Mutations in a nanobody against bacterial dUTP diphosphatase

The target is a bacterial dUTP diphosphatase: MKTRGFEVVSMYGTAGIYLPERKTGASTGYDFAAAESVEIAPGEGALVPTGVKAYMQPDEVLLIYIRSSTALKKHLMLLNSVGVIDADYYGNAENEGHIYIPLYNYGKKPVCIAVGERIAQGIFTHYLTVDGDTAGRGGKRTGGFGSTGNL

The starting nanobody, numbered sequentially rather than by an antibody scheme: EVQLVESGGGVVQPGGSLRLSCAASGFTLKDYLMYWYRQAAGIERELIASIINRDTIKYVDSVKGRFTISRDNSENTMYLQMNSLRAEDTGLYYCARAEFDYATLKPGPDYWGQGTLVTVSS

The predicted pose of the binder on its target:
Amino acid sequence: MKTRGFEVVSMYGTAGIYLPERKTGASTGYDFAAAESVEIAPGEGALVPTGVKAYMQPDEVLLIYIRSSTALKKHLMLLNSVGVIDADYYGNAENEGHIYIPLYNYGKKPVCIAVGERIAQGIFTHYLTVDGDTAGRGGKRTGGFGSTGNL
Amino acid sequence: EVQLVESGGGVVQPGGSLRLSCAASGFTLKDYLMYWYRQAAGIERELIASIINRDTIKYVDSVKGRFTISRDNSENTMYLQMNSLRAEDTGLYYCARAEFDYATLKPGPDYWGQGTLVTVSS
């Protein structure tokens, strides 16, 4: 039975994809690596594919943070501050649950991210619900995400 | 109004070639995630190729080396060159535009073309 973990999405195959790992036995975050080389111009953003998807329990969430070395040394930041990966994203029909890292170059020079370079870290945690929460009665979510018209 | 119009499908013998076009209007194609999907009869639509960030291109293994994405930004059109076609490539081919949901780190197709039929008959 799968409890929690990472898998490679079918578009990448297993060769050359680095599954997220913790740096040390006491380290909290799982390091996500770039699956493709990406160049980011100053003042622009880019999506960095990871080649991975994540599975977890329905009462868990995967939170994605920038690594401090990426932020400070490469002058990159997450466009969304913190990524929120829901349990039902895994295995969706449109993209299998492929996780991308959206980076913004706040520096004055182009930045190159190499294949295998660690750029973000993820932490699995439980989340809580409000009194009278009804969202869990709806069944599985599939596809259909957008970043526009959010309010 | 956002529109995607596929063309270039048809009937071809195994080993043949076709070039599909996806003409975009209402948006600038290079600024979005762009995908090609295919759907064989009785099967769910499958993602076969993608282009993100202006020039990051990826293919599934079953088409790698045979299919090539390209685009012409002056015509706002994406192409799929299909070579060495096989009977298993038969299906309806769609292009799709996706926006990235920055809150959830998830791309999601929000507009689809009508599809163009490719038939590889032996």

All structures and binding outcomes here are predictions from modeled complexes, not measurements.

1. If T56G were made in the binder's CDR2, would predicted binding suffer? Yes, it would. Thr56 rests against target Glu36, and glycine has no side chain to offer there. The variant cannot be placed reliably on the target, so a lost contact or a looser loop is only a possible cause. The starting design remains the parent sequence.

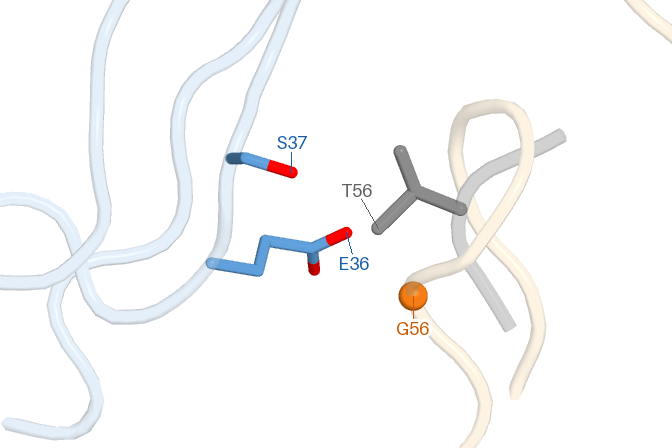
T56G near target Glu36 and Ser37, with the old side chain gray, the new one orange and target residues blue. Here and below, any dashes link polar atoms that lie close in one sampled model; the description keeps to bonds found in a majority of the models.

2. Should K106R, in CDR3, be considered a gain-of-binding variant? Yes, it is predicted to gain binding. Lys106 forms a salt bridge with target Asp86 and lies against target Tyr89. Arginine keeps both and adds a bridge to target Asp88. Its broader charged group probably suits this acidic pair, despite the like charge of target Arg141 nearby. K106R joins the parent sequence.

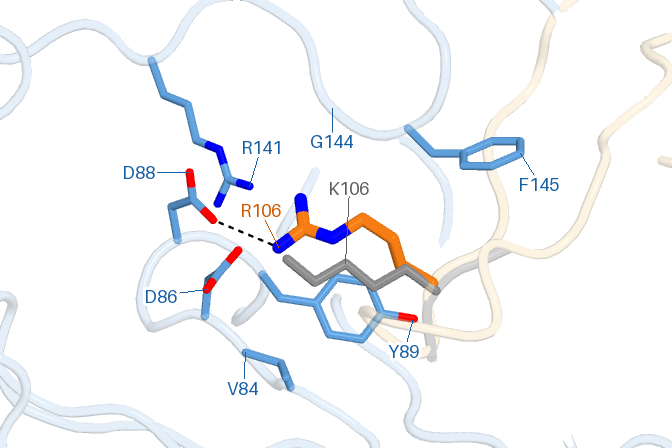
K106R with target Asp86, Asp88, Tyr89 and Arg141.

3. Judge the E99D variant: does binding to the target drop? No, predicted binding holds steady. Neither acid at this CDR3 position makes a lasting target contact, which may be why the shorter side chain matters little. The parent sequence keeps Glu99.

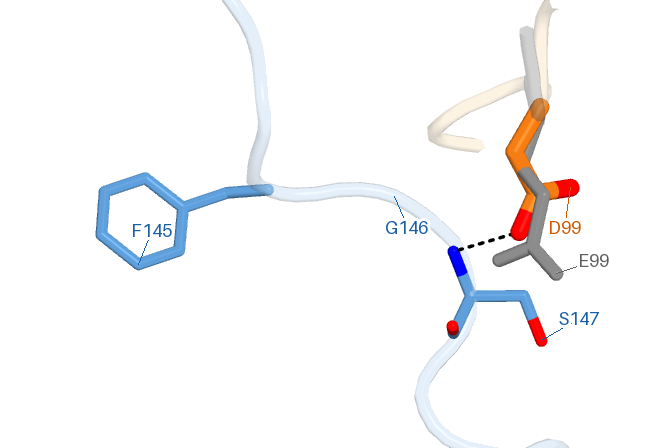
E99D with target Phe145, Gly146 and Ser147.

4. Does R54K, in CDR2, confer improved recognition of the target? No; modeled recognition is essentially unaffected. Although Arg54 pairs with target Glu44 in the starting design, it has no stable partner in the parent sequence, and lysine finds none either. Arg54 stays.

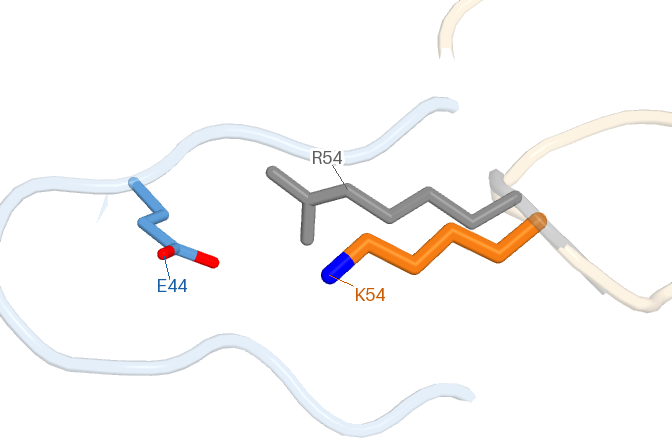
R54K with target Glu44.

5. True or false: A103Y, in CDR3, would cost the binder some of its binding. True, a loss is predicted. Ala103 shares a backbone hydrogen bond with target Val84, whereas tyrosine only grazes target Asn80 and Val84. The ring probably lacks room and displaces the loop. Ala103 is kept.

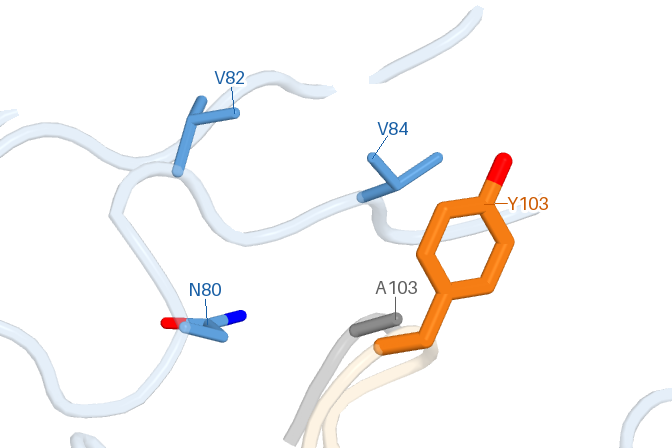
A103Y with target Asn80, Val82 and Val84.

6. If K58Y/L105N were made, would binding suffer? Yes, predicted binding would suffer badly. In CDR2, Lys58 touches target Met11 and Tyr12 and pairs with Glu36. In CDR3, Leu105 sits among target Ile64, Gly83, Ile85 and Pro102. Polar asparagine plausibly suits that nonpolar patch poorly, but the variant has no trustworthy modeled position and neither mutation is tested alone. Both are dropped.

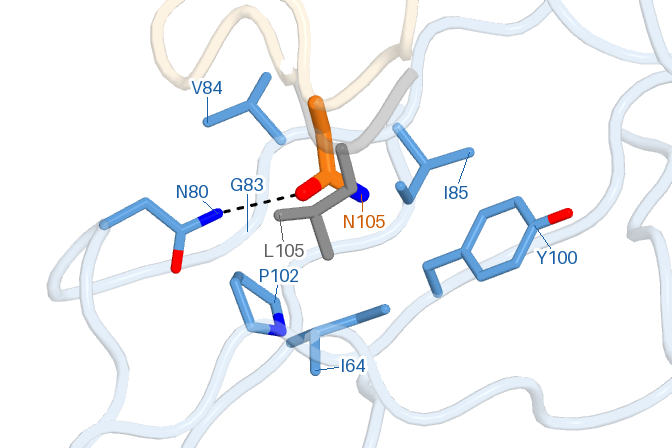
L105N with target Ile64, Gly83, Ile85 and Pro102.

7. Should Y102T, in CDR3, be considered a gain-of-binding variant? No, the predicted effect is neutral. Binder Tyr102 lies against target Leu79, Asn80 and Pro102. Threonine still reaches Leu79 and Pro102, suggesting that modest nonpolar contact suffices without a ring. The parent sequence is unchanged.

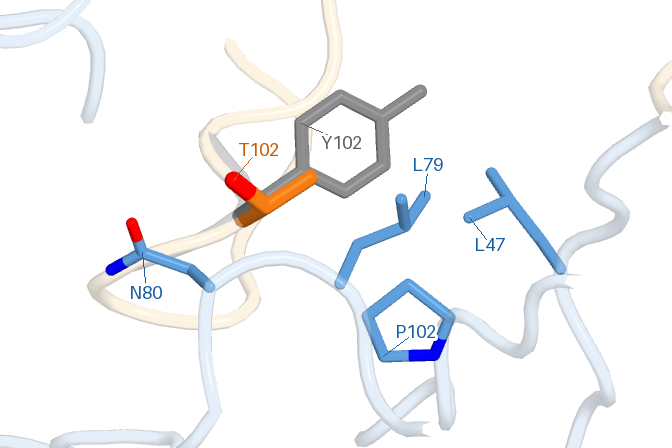
Y102T with target Leu79, Asn80 and Pro102.

8. Judge the F100Y/Y102W variant, with both mutations in CDR3: does binding drop? Yes, computed binding drops sharply. Binder Phe100 contacts target Leu47, Tyr100 and Pro102; tyrosine keeps these and hydrogen-bonds to the backbone of target Tyr100. Tryptophan at 102 retains target Leu79 and Pro102, adds target Leu47 and bonds through its backbone to Asn80. These contacts do not explain the loss, and neither mutation can be blamed alone. Neither is kept.

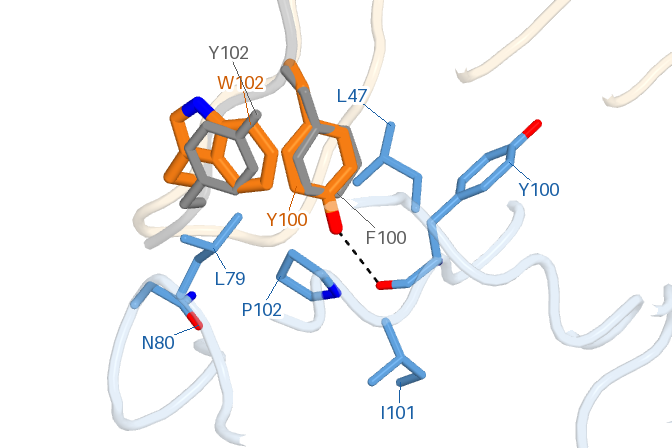
F100Y/Y102W with target Leu47, Leu79, Asn80, Tyr100 and Pro102.

9. Does F100I confer improved recognition of the target? No, predicted recognition worsens. Isoleucine holds on to target Leu47 but loses target Tyr100 and Pro102. The broad, flat phenylalanine ring seems to span a surface that a shorter, branched side chain cannot. Phe100 stays.

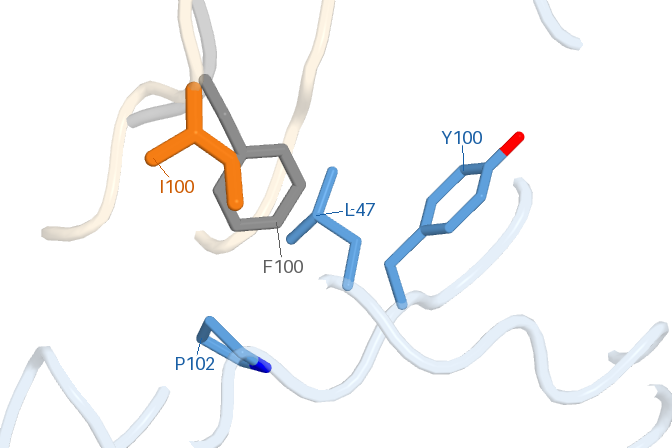
F100I with target Leu47, Tyr100 and Pro102.

10. True or false: D101T, in CDR3, would cost the binder some of its binding. True, and the predicted loss is large. Asp101 rests on target Phe145, while threonine merely brushes target Leu47. Neighboring binder Phe100 also leaves target Tyr100 and Pro102 for Gly45 and Ala46. Aspartate may therefore help position the loop, and it is retained.

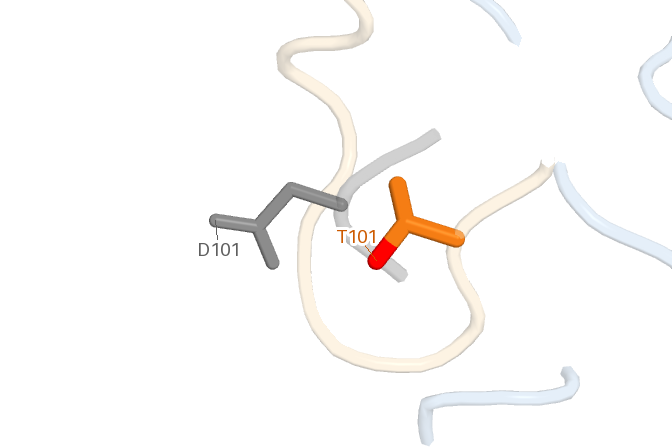
D101T, with the old binder laid onto the new pose and no target residue close enough to draw.

11. If A103G were made, would binding suffer? No, it is expected to hold steady. Glycine preserves alanine's backbone hydrogen bond to target Val84. Taken with A103Y, this suggests that the methyl group is dispensable but bulk is unwelcome. The parent sequence keeps alanine.

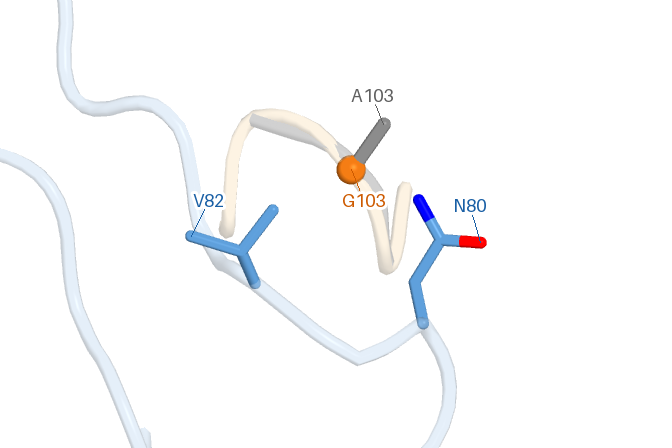
A103G with target Asn80 and Val82.

12. Should K58L/P109V be considered a gain-of-binding variant? Yes, it gains binding in the model. Leu58 gives up lysine's salt bridge and its contact with target Tyr12, settling against target Met11, Glu36, Pro49 and Tyr100. In CDR3, Val109 keeps proline's contact with target Glu94 and adds a backbone hydrogen bond to it, plausibly through the amide hydrogen that proline lacks. Either mutation, or both, could supply the gain. Both enter the parent sequence.

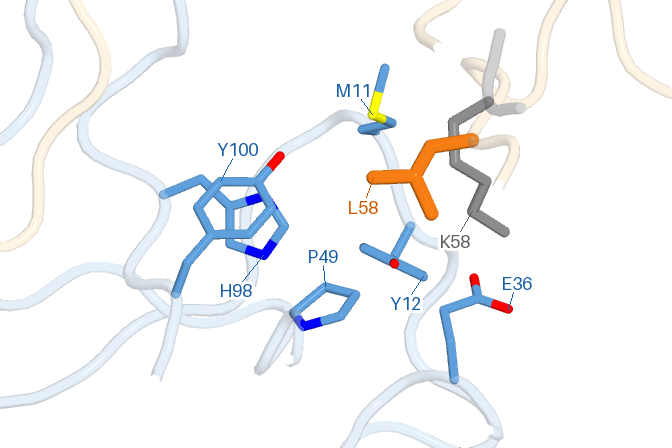
K58L with target Met11, Tyr12, Glu36, Pro49 and Tyr100.

13. Judge the R106S variant: does binding drop? Yes, it is predicted to drop. Serine still touches target Tyr89 but loses arginine's salt bridges to target Asp86 and Asp88. Since arginine also outperforms lysine, both charge and reach appear to count. Arg106 stays.

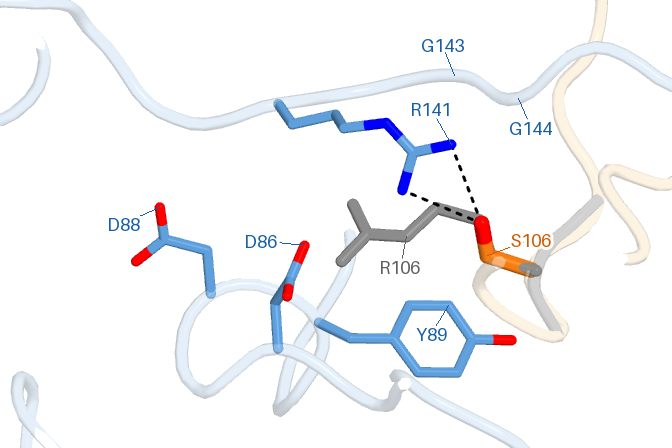
R106S with target Asp86, Asp88 and Tyr89.

14. Does L105M confer improved recognition of the target? Yes, modeled recognition improves. Methionine keeps leucine's contacts with target Ile64, Gly83, Ile85 and Pro102 and adds Val84, so its longer, flexible side chain may fit this patch more fully. Elsewhere, binder Asp61 gains a backbone hydrogen bond with target Met11. Binder Ala103 loses its bond to target Val84 and Arg106 its bridge to target Asp86, so neither link seems essential. L105M is carried forward.

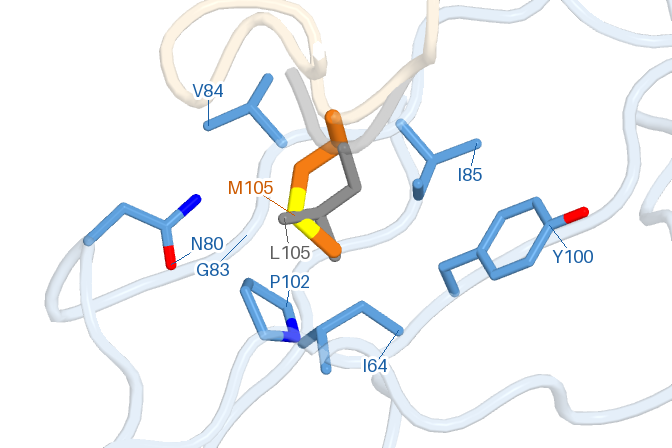
L105M with target Ile64, Gly83, Val84, Ile85 and Pro102.

15. True or false: N53F, in CDR2, would cost the binder some of its binding. True, a heavy loss is predicted. Asn53 lies against target Ala46 and Leu47 and hydrogen-bonds to the latter's backbone. Phenylalanine keeps the packing but cannot make that bond, a loss that apparently outweighs new contacts from binder Ile52 and Arg54. Asn53 is kept.

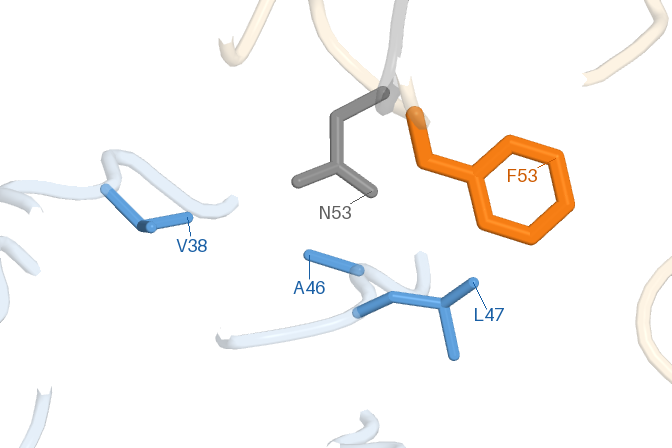
N53F with target Val38, Ala46 and Leu47.

The best design overall carries K58L/L105M/K106R/P109V and is predicted to bind far better than the start, with a confidently modeled interface: EVQLVESGGGVVQPGGSLRLSCAASGFTLKDYLMYWYRQAAGIERELIASIINRDTILYVDSVKGRFTISRDNSENTMYLQMNSLRAEDTGLYYCARAEFDYATMRPGVDYWGQGTLVTVSS

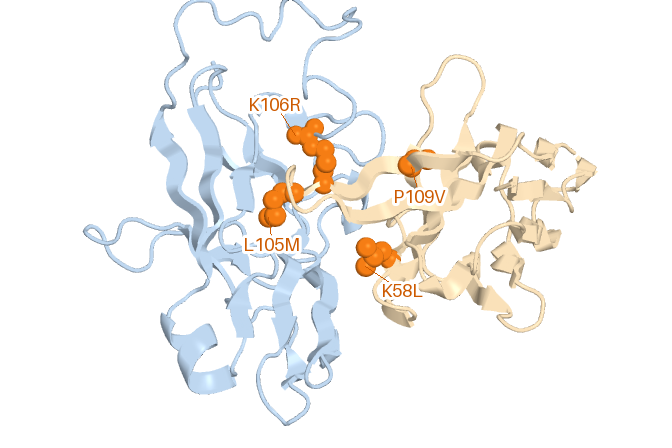
The whole final complex, with the target pale blue, the binder pale orange and side chains that differ from the start as orange spheres.

The predictions favor a binder whose CDR3 combines nonpolar packing with a well-placed positive charge. That means phenylalanine at 100 across target Leu47, Tyr100 and Pro102, methionine at 105 against target Ile64 and Gly83 to Ile85, and arginine at 106 reaching target Asp88. They also favor aspartate at 101 and a small residue at 103, while 102 accepts tyrosine or threonine.

In CDR2, they favor asparagine at 53 for its bond to the target backbone, and threonine over glycine at 56. Leucine at 58 and CDR3 valine at 109 are supported only as a pair. Conservative swaps at 54 and 99 change little. The models argue against bulky rings at 53 or 103, isoleucine at 100, threonine at 101, loss of the charge at 106, and the combinations K58Y/L105N and F100Y/Y102W.